# A nanobody against a Serratia fimbrial protein

The nanobody covers a patch of strands and loops on a fimbrial protein from Serratia. A proline-rich loop presents a phenylalanine, and beside it lie a short strand, several aliphatic side chains and a polar loop of asparagine and aspartate.

Target sequence: MTAKTVFLAMLLGMMAAPVQPTQAVQVNFQGGLVEALPCTINNGDPIEVDFGDNLVIRNLDGVRYRKPVPYQIDCSAAGSVRMSIQGTATRFDGAAIQSSIAGLGIHMSLGNDNPFYLNSFASQVTAQFPPPIMAVPVADPAQPPSPGSFTARATLLAEYQ

Starting nanobody: QLQLQESGPGLVKPSETLSLTCTVSGGSVSDRNVTWGWIRQPPGKGLEWIGHIYDIEITQYNPSLENRVTISVDTSKNQFSLKLSSVTAADTAVYYCARLTYDPDSGNFVEYRGQGTLVTVSS

In silico complex, binder last:
């Protein structure tokens, strides 16, 4: 019987294997479904964001390497919709997804510059004109990250209020 | 007063490129924290998001259309545009340009939509 769990995607439905040329870094994002009401993100498909191989640690200033998170949302009924990004936040930034490297997180924004804090719901969004989600690698100012490949994972949810 | 006005041909032949322009008045395409986009409604169907642009250069497109769509901004004319290549009859729709803003007082996103223009794809 699969009915109740159909809208809950596993946070780890896919492994993001690092590609290993020397100072290359790569991050992947995963999308998820909320079971209670019928909103679908990306038709249940994972979302992938690749920051490339040439991120310079001293340039992790929260601006330089910013990328859009491509997603679409399909809600079957009219009404207020809210979104959440769920996962492990960094200790230094509650809107940053903890990566596989200590001191490196992926800072999330909703609607351009508004922080998208993990594990809480953003206010009402419009399904037919989804607000932009942006992602940017950020470094802990107290404990800068070591060089290396990285991954980070979270679940993007949408539900009716 | 903000106004969004769609313009472009109402009839496009199959396999050609649909090209629309949105002229913005009462505001600027370069406004910060503002997203400009295109939405369409095929006959008898719901609204479908085509794509949007923000910070005048960052685009996101509906994955079902992304290999055929380009959205761009012309700041000198205060316009943004849609190009949709290789059209078929399935692309017949009313096309709307729109602006999305965040209202920090209500915590909600606010959409302002133009009047729309019908584009028919037909031989």
């Amino acid at each position: 019987m699969t009915a109740k769990t159909v809208f809950l995607a596993m946070l780890l439905g896919m492994m993001a294997a690092p590609v290993q040329p020397t100072q290359a870094v790569q991050v992947n994002f995963q999308g998820g479904l909320v079971e209670a009401l019928p909103c679908t993100i990306n038709n249940g498909d994972p979302i992938e964001v690749d920051f490339g191989d040439n991120l310079v640690i001293r340039n992790l200033d929260g601006v330089r390497y910013r990328k859009p998170v491509p997603y679409q949302i399909d809600c079957s009924a009219a009404g207020s919709v809210r979104m959440s990004i769920q996962g492990t936040a960094t200790r230094f930034d509650g809107a940053a997804i903890q990566s596989s490297i200590a001191g490196l997180g992926i800072h999330m924004s909703l609607g351009n510059d508004n922080p998208f804090y993990l594990n809480s719901f953003a206010s009402q969004v419009t399904a037919q004109f989804p607000p932009p989600i942006m992602a940017v690698p950020v470094a802990d100012p107290a404990q800068p990250p070591s060089p290396g490949s990285f991954t980070a994972r979270a679940t993007l949810l949408a539900e009716y209020q | 007063q903000l106004q969004l006005q769609e313009s472009g041909p109402g009839l496009v032949k199959p396999s050609e490129t649909l090209s629309l322009t949105c002229t913005v008045s009462g505001g600027s395409v370069s406004d910060r924290n503002v997203t400009w986009g295109w939405i369409r409604q095929p006959p008898g169907k719901g609204l479908e998001w085509i794509g949007h642009i923000y910070d005048i250069e960052i685009t996101q497109y509906n994955p079902s259309l992304e290999n055929r769509v380009t959205i761009s901004v012309d700041t000198s004319k205060n316009q943004f545009s849609l190009k949709l290549s290789s059209v078929t009859a399935a692309d017949t729709a009313v096309y709307y340009c729109a602006r999305l803003t965040y209202d920090p007082d209500s915590g909600n996103f606010v959409e302002y939509r133009g009047q729309g223009t019908l584009v028919t794809v037909s031989s």

Numbering runs sequentially along each chain, without an antibody scheme. All structures are models, and every effect on binding is a computed judgment of the interface, not a measurement. Target residues are marked as such; all others belong to the binder.

## Around the proline-rich loop

The first variant combines Q60F, D105R and E111Y. Gln60 in CDR2 rests on target Pro68, while in CDR3 Asp105 has no lasting contact and Glu111 lies against target Phe129. The combination is predicted to strengthen binding and becomes the current lead. Phe60 spans target Pro68, Pro132 and Met134, Tyr111 stays on target Phe129, and Tyr102 reaches target Ala122. Gly107 and Phe109 also form backbone hydrogen bonds with target Ser123. Aromatic rings probably suit this nonpolar surface better than an amide and a carboxylate, although no single mutation can take the credit.

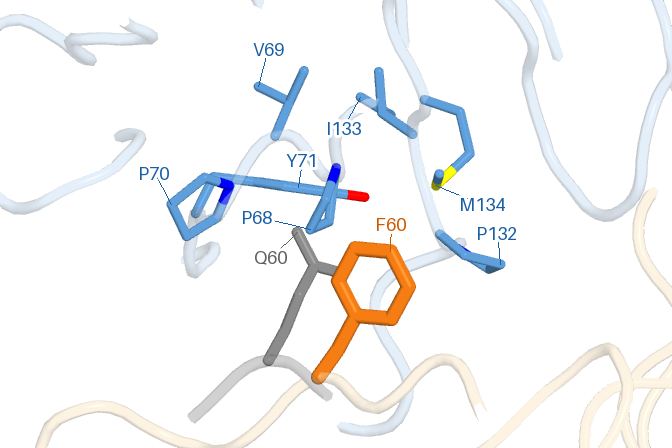
Q60F near target Pro68, Pro132 and Met134, with the old side chain gray, the new one orange and the target blue. Here and below, any dashes link polar atoms that lie close in one sampled model; only those that persist from model to model count as bonds in the text.

## CDR1 and its neighbors

Next come R32I and Y102W. Arg32 makes a backbone hydrogen bond to target Asn112, and Tyr102 sits against target Leu110, Asn114 and Ala122. Predicted affinity is lower, so neither is kept. Ile32 has no stable partner, Trp102 engages only target Asn114, and the backbone pairing with target Ser123 disappears. The larger ring may keep CDR3 from settling along the strand.

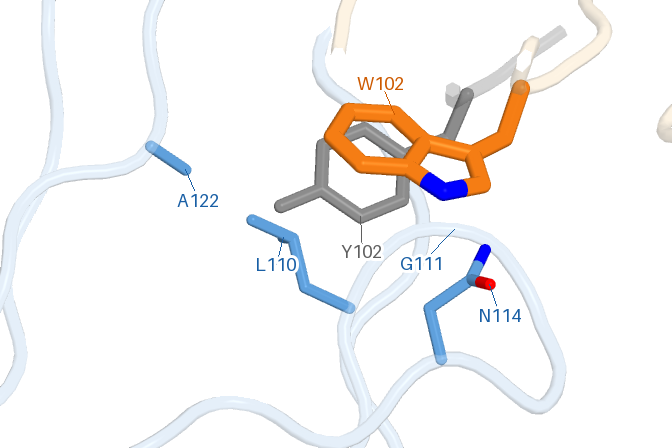
Y102W beside target Leu110, Asn114 and Ala122.

T35S and G37V alter a threonine that contacts target Phe129 and Pro132 and a glycine that only grazes that phenylalanine. The pair is predicted to destabilize the complex severely and is dropped. No reliable binding geometry emerges, so there are no new contacts to read. Valine might crowd the phenylalanine's pocket while serine takes a methyl group from its lining.

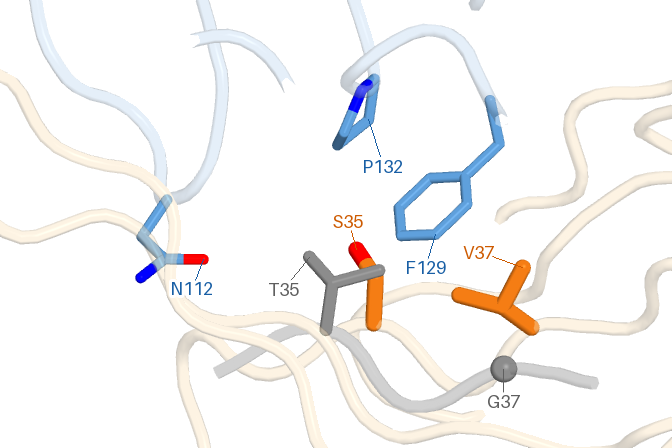
T35S and G37V with target Asn112, Phe129 and Pro132.

Another variant pairs Y54L with N108P. Tyr54 touches target Asn112 and Met134 and hydrogen-bonds to target Asp113 and the backbone of target Asn112; Asn108 leans on target Gln124. This change is expected to hurt, and the current lead stands. Leu54 meets target Gly111 and Asn112 without those hydrogen bonds. Pro108 still touches target Gln124, but Gly107 loses its bond to target Ser123. Either the missing hydroxyl or proline's constraint on the backbone could be responsible.

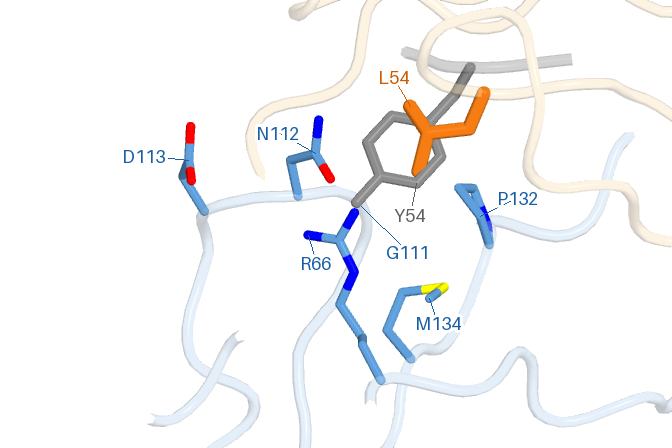
Y54L among target Gly111, Asn112, Asp113 and Met134.

V34Y, L100I and N108E arrive together. Val34 has a backbone hydrogen bond to target Asn112, Leu100 bridges target Phe129 and Pro131, and Asn108 contacts target Gln124. The set is predicted to weaken binding and is not retained. Tyr34 merely brushes target Asn112, Ile100 loses target Pro131, and Glu108 keeps the same neighbor. Thr35 also comes off target Phe129. Looser packing around the proline-rich loop may outweigh the hydrogen bonds gained by Gly107 and Tyr111.

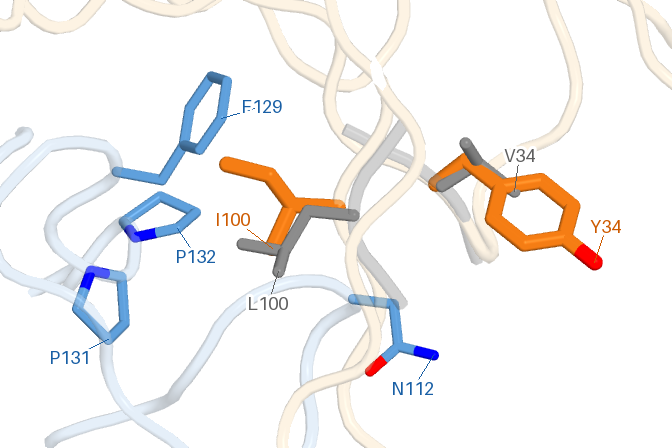
L100I and V34Y near target Asn112, Phe129 and Pro131.

V34L with Y102W revisits the valine bonded to target Asn112 and the tyrosine on target Leu110, Asn114 and Ala122. Predicted affinity falls sharply, leaving the current lead in place. The binder cannot be placed with confidence, so contacts offer no explanation. Both side chains grow, and crowding is one possibility.

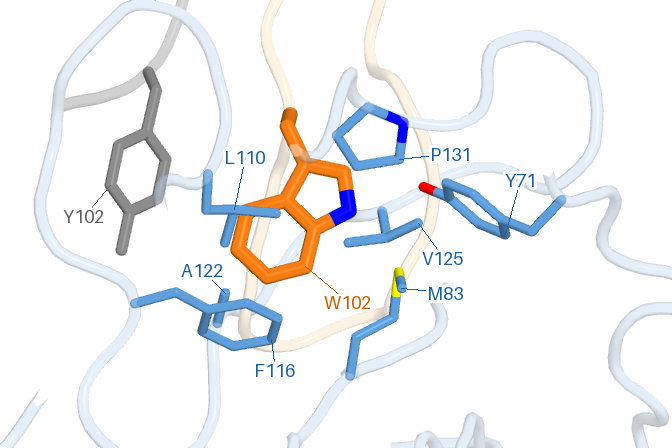
Y102W laid onto the current lead's pose, near target Leu110, Ala122 and Val125.

T35R and I58T replace the threonine against target Phe129 and Pro132 and the isoleucine on target Met134. They are predicted to be strongly deleterious and are discarded. Again the model finds no dependable arrangement. A long, charged arginine is probably hard to accommodate in this nonpolar pocket, and Thr58 would offer the methionine less hydrophobic surface.

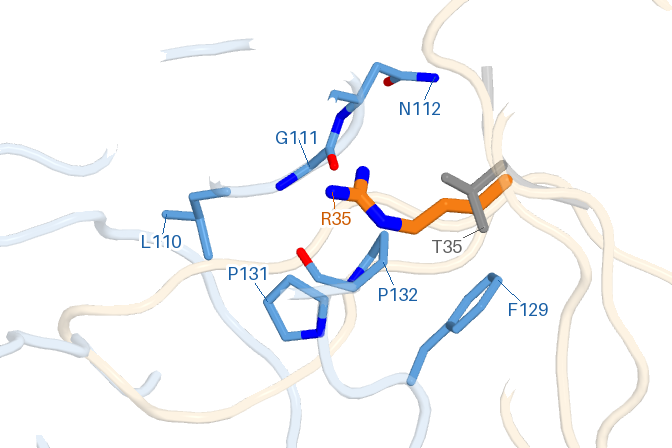
T35R superimposed on the current lead's pose, with target Asn112, Phe129, Pro131 and Pro132.

## CDR2 beside the polar loop

Y54L returns, now with S106T. Tyr54 contacts target Asn112, Asp113 and Met134, whereas Ser106 has no persistent partner. This variant is predicted to stabilize the complex substantially, and both mutations enter the current lead. Leu54 fits against target Gly111, Asn112, Pro132 and Met134, though Phe60 releases that methionine. Asp55 gains a hydrogen bond to target Asn112, Asn33 meets target Asp113, and Phe109 reaches target Ala122.

The same leucine thus appears in variants with opposite outcomes. That suggests the tyrosine's hydrogen bonds are dispensable and Pro108 may be the liability in the earlier pairing. Thr106 makes no lasting contact, but it could contribute by shaping CDR3.

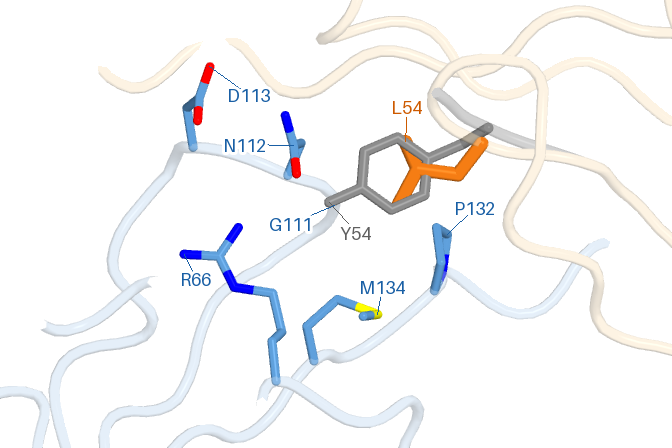
Y54L with target Gly111, Asn112, Pro132 and Met134.

## CDR3 along the strand

Y102Q and F109S exchange aromatic rings for polar groups. Tyr102 covers target Leu110, Asn114 and Ala122, and Phe109 covers target Leu110, Ala122, Val125 and Pro131. The exchange is expected to hurt badly and is not adopted. Gln102 loses target Ala122, and Ser109 packs only against target Val125. Backbone pairing moves from target Ser123 to target Gln124. The rings probably both bury this hydrophobic patch and keep CDR3 in register.

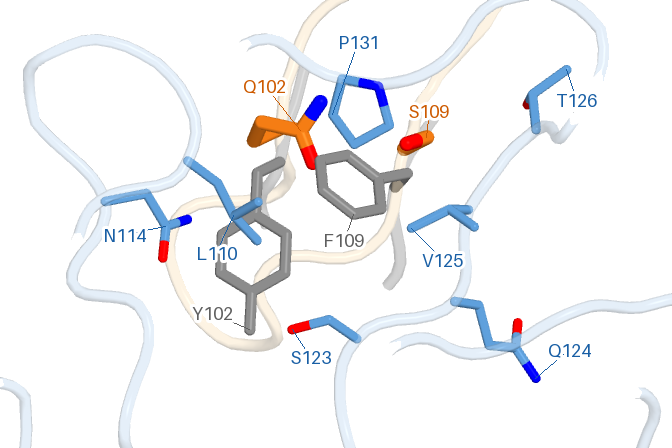
F109S and Y102Q near target Leu110, Asn114, Gln124 and Val125.

P104F and G107D act on the CDR3 turn, where Pro104 skims target Asn114 and Gly107 pairs with the backbone of target Ser123. Predicted affinity is much lower, so the current lead is unchanged. Phe104 finds no steady partner. Asp107 hydrogen-bonds to target Ser123, but Arg32 loses its salt bridge to target Asp113, and Asn33 leaves that residue too. Proline and glycine may support a turn that their replacements adopt less easily.

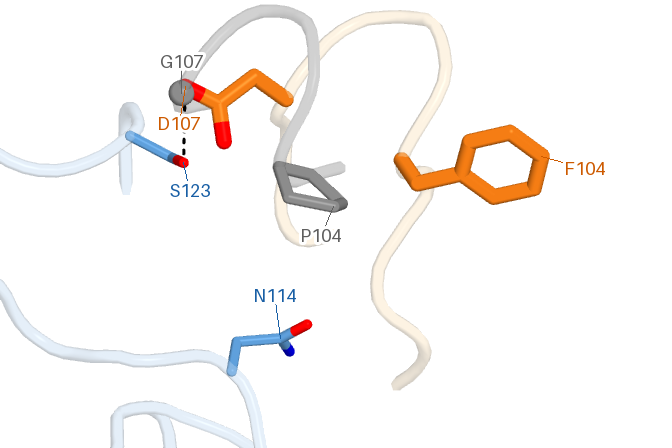
G107D and P104F beside target Asn114 and Ser123.

## The polar rim and the nonpolar center

N33D, P104D and N108E put acids at positions that touch target Asp113, lightly meet target Asn114 and rest on target Gln124, respectively. Together they are predicted to weaken binding greatly, and none is carried forward. Asp33 now sits close to target Asp113, and Asp55 loses its bond to target Asn112. Since Asp104 and Glu108 keep their neighbors, repulsion at position 33 is the most visible candidate.

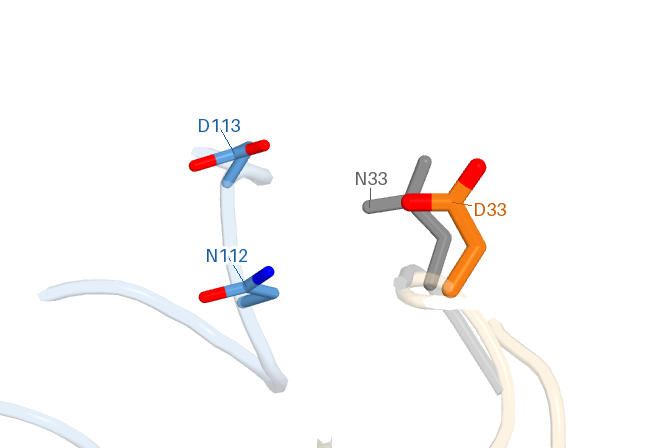
N33D next to target Asn112 and Asp113.

Y102N and Y111A shorten the tyrosine on target Leu110, Asn114 and Ala122 and the one on target Thr126 and Phe129. The variant is predicted to be highly deleterious and is set aside. The binder shifts: Asn102 bonds to the backbone of target Asn112, Ala111 retains only target Phe129, and CDR1 lets go of target Asp113. The new hydrogen bonds apparently cannot replace the broad contact of the rings.

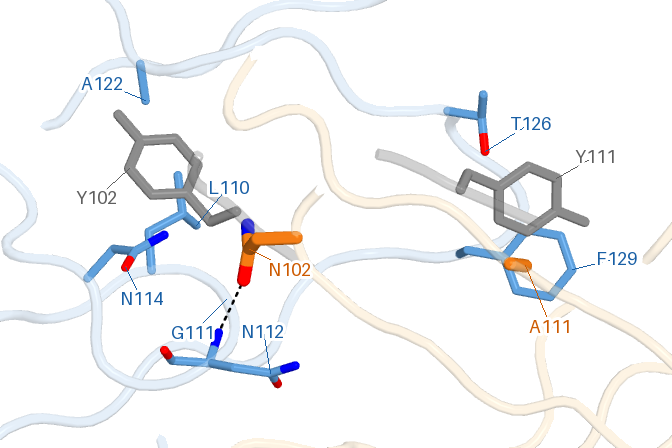
Y102N and Y111A with target Leu110, Asn112, Thr126 and Phe129.

N33Y, Y102L and P104S change the asparagine on target Asp113, the tyrosine across target Leu110, Asn114 and Ala122, and the proline near target Asn114. They are predicted to destabilize the complex markedly, and the current lead stays. Tyr33 adds contact with target Asn112, but Leu102 reaches only target Asn114 and Ser104 holds nothing steadily. Phe109 and Tyr111 lose some packing as well. Hydrophobicity without a ring's reach may be insufficient at position 102.

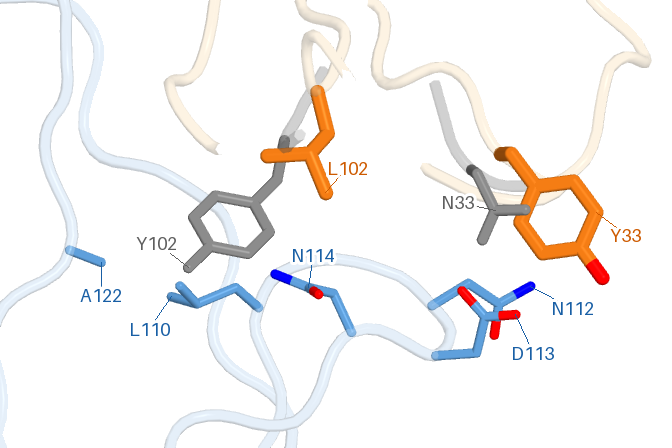
N33Y and Y102L among target Leu110, Asn112, Asp113 and Asn114.

In H52L with Y111R, the outgoing histidine contacts target Phe129 and Pro132, and the tyrosine contacts target Thr126 and Phe129. The pair is expected to hurt considerably and is not kept. Leu52 loses target Pro132, and Thr35 slips off target Phe129. Arg111 keeps the tyrosine's partners but brings a charge alongside them. Flat rings plausibly enclose the target phenylalanine better.

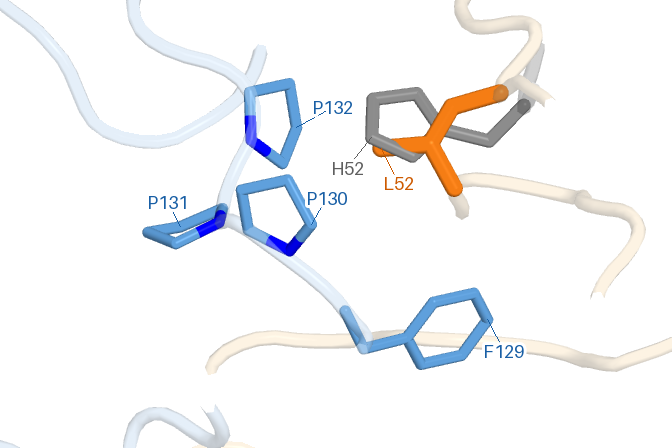
H52L against target Phe129, Pro130, Pro131 and Pro132.

R32T and F109Q replace an arginine that pairs with target Asp113, close to the like charge of target Arg66, and the phenylalanine over target Leu110, Ala122, Val125 and Pro131. Predicted affinity is far lower, and both are dropped. Thr32 makes no sustained contact. Gln109 hydrogen-bonds to target Gln124, Thr126 and Phe129, yet keeps only target Val125 from the original patch. As with serine, polar bonds seem a poor trade for buried surface, though the lost salt bridge may also matter.

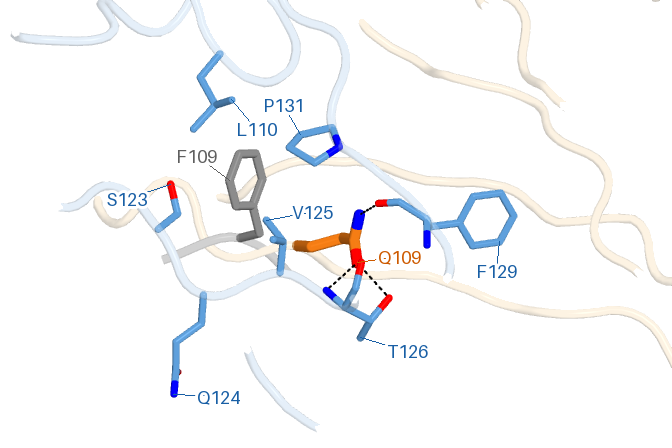
F109Q near target Leu110, Gln124, Val125, Thr126 and Phe129.

## The whole interface

The best design carries Y54L, Q60F, D105R, S106T and E111Y, and its predicted affinity is far higher than that of the starting nanobody, with a confidently modelled interface.

Final sequence: QLQLQESGPGLVKPSETLSLTCTVSGGSVSDRNVTWGWIRQPPGKGLEWIGHILDIEITFYNPSLENRVTISVDTSKNQFSLKLSSVTAADTAVYYCARLTYDPRTGNFVYYRGQGTLVTVSS

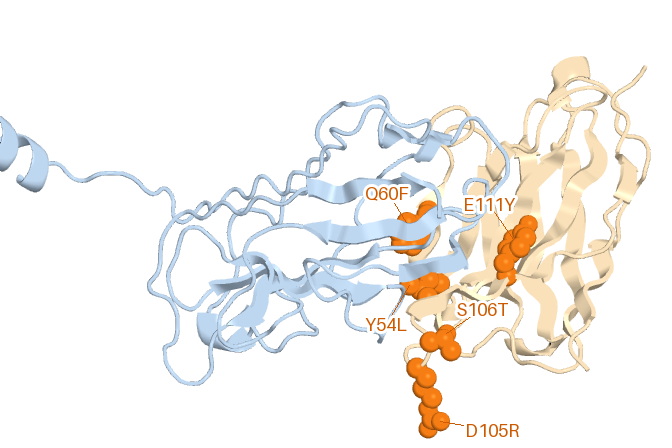
The final complex, with the target pale blue, the binder pale orange and side chains that differ from the start as orange spheres.

Because mutations always come in groups, preferences at single positions remain inferences. The predictions favor a snug, uncharged enclosure for target Phe129, built from Thr35, Ile39, Trp49, His52, Ala98, Leu100 and Tyr111, with glycine kept at 37. Next to it, they favor nonpolar Leu54, Ile58 and Phe60 over target Pro68, Pro132 and Met134. In CDR3 they favor tyrosine at 102 and phenylalanine at 109 on the patch around target Leu110, with Pro104 and Gly107 retained in a turn that pairs with the backbone of target Ser123. At the rim, Arg32 and neutral Asn33 suit target Asp113, while Asp55 bonds to target Asn112.

The same predictions argue against bulk or charge in the phenylalanine pocket, an acid facing target Asp113, proline at 108, tryptophan at 102, and smaller or more polar replacements for the rings at 102, 109 and 111.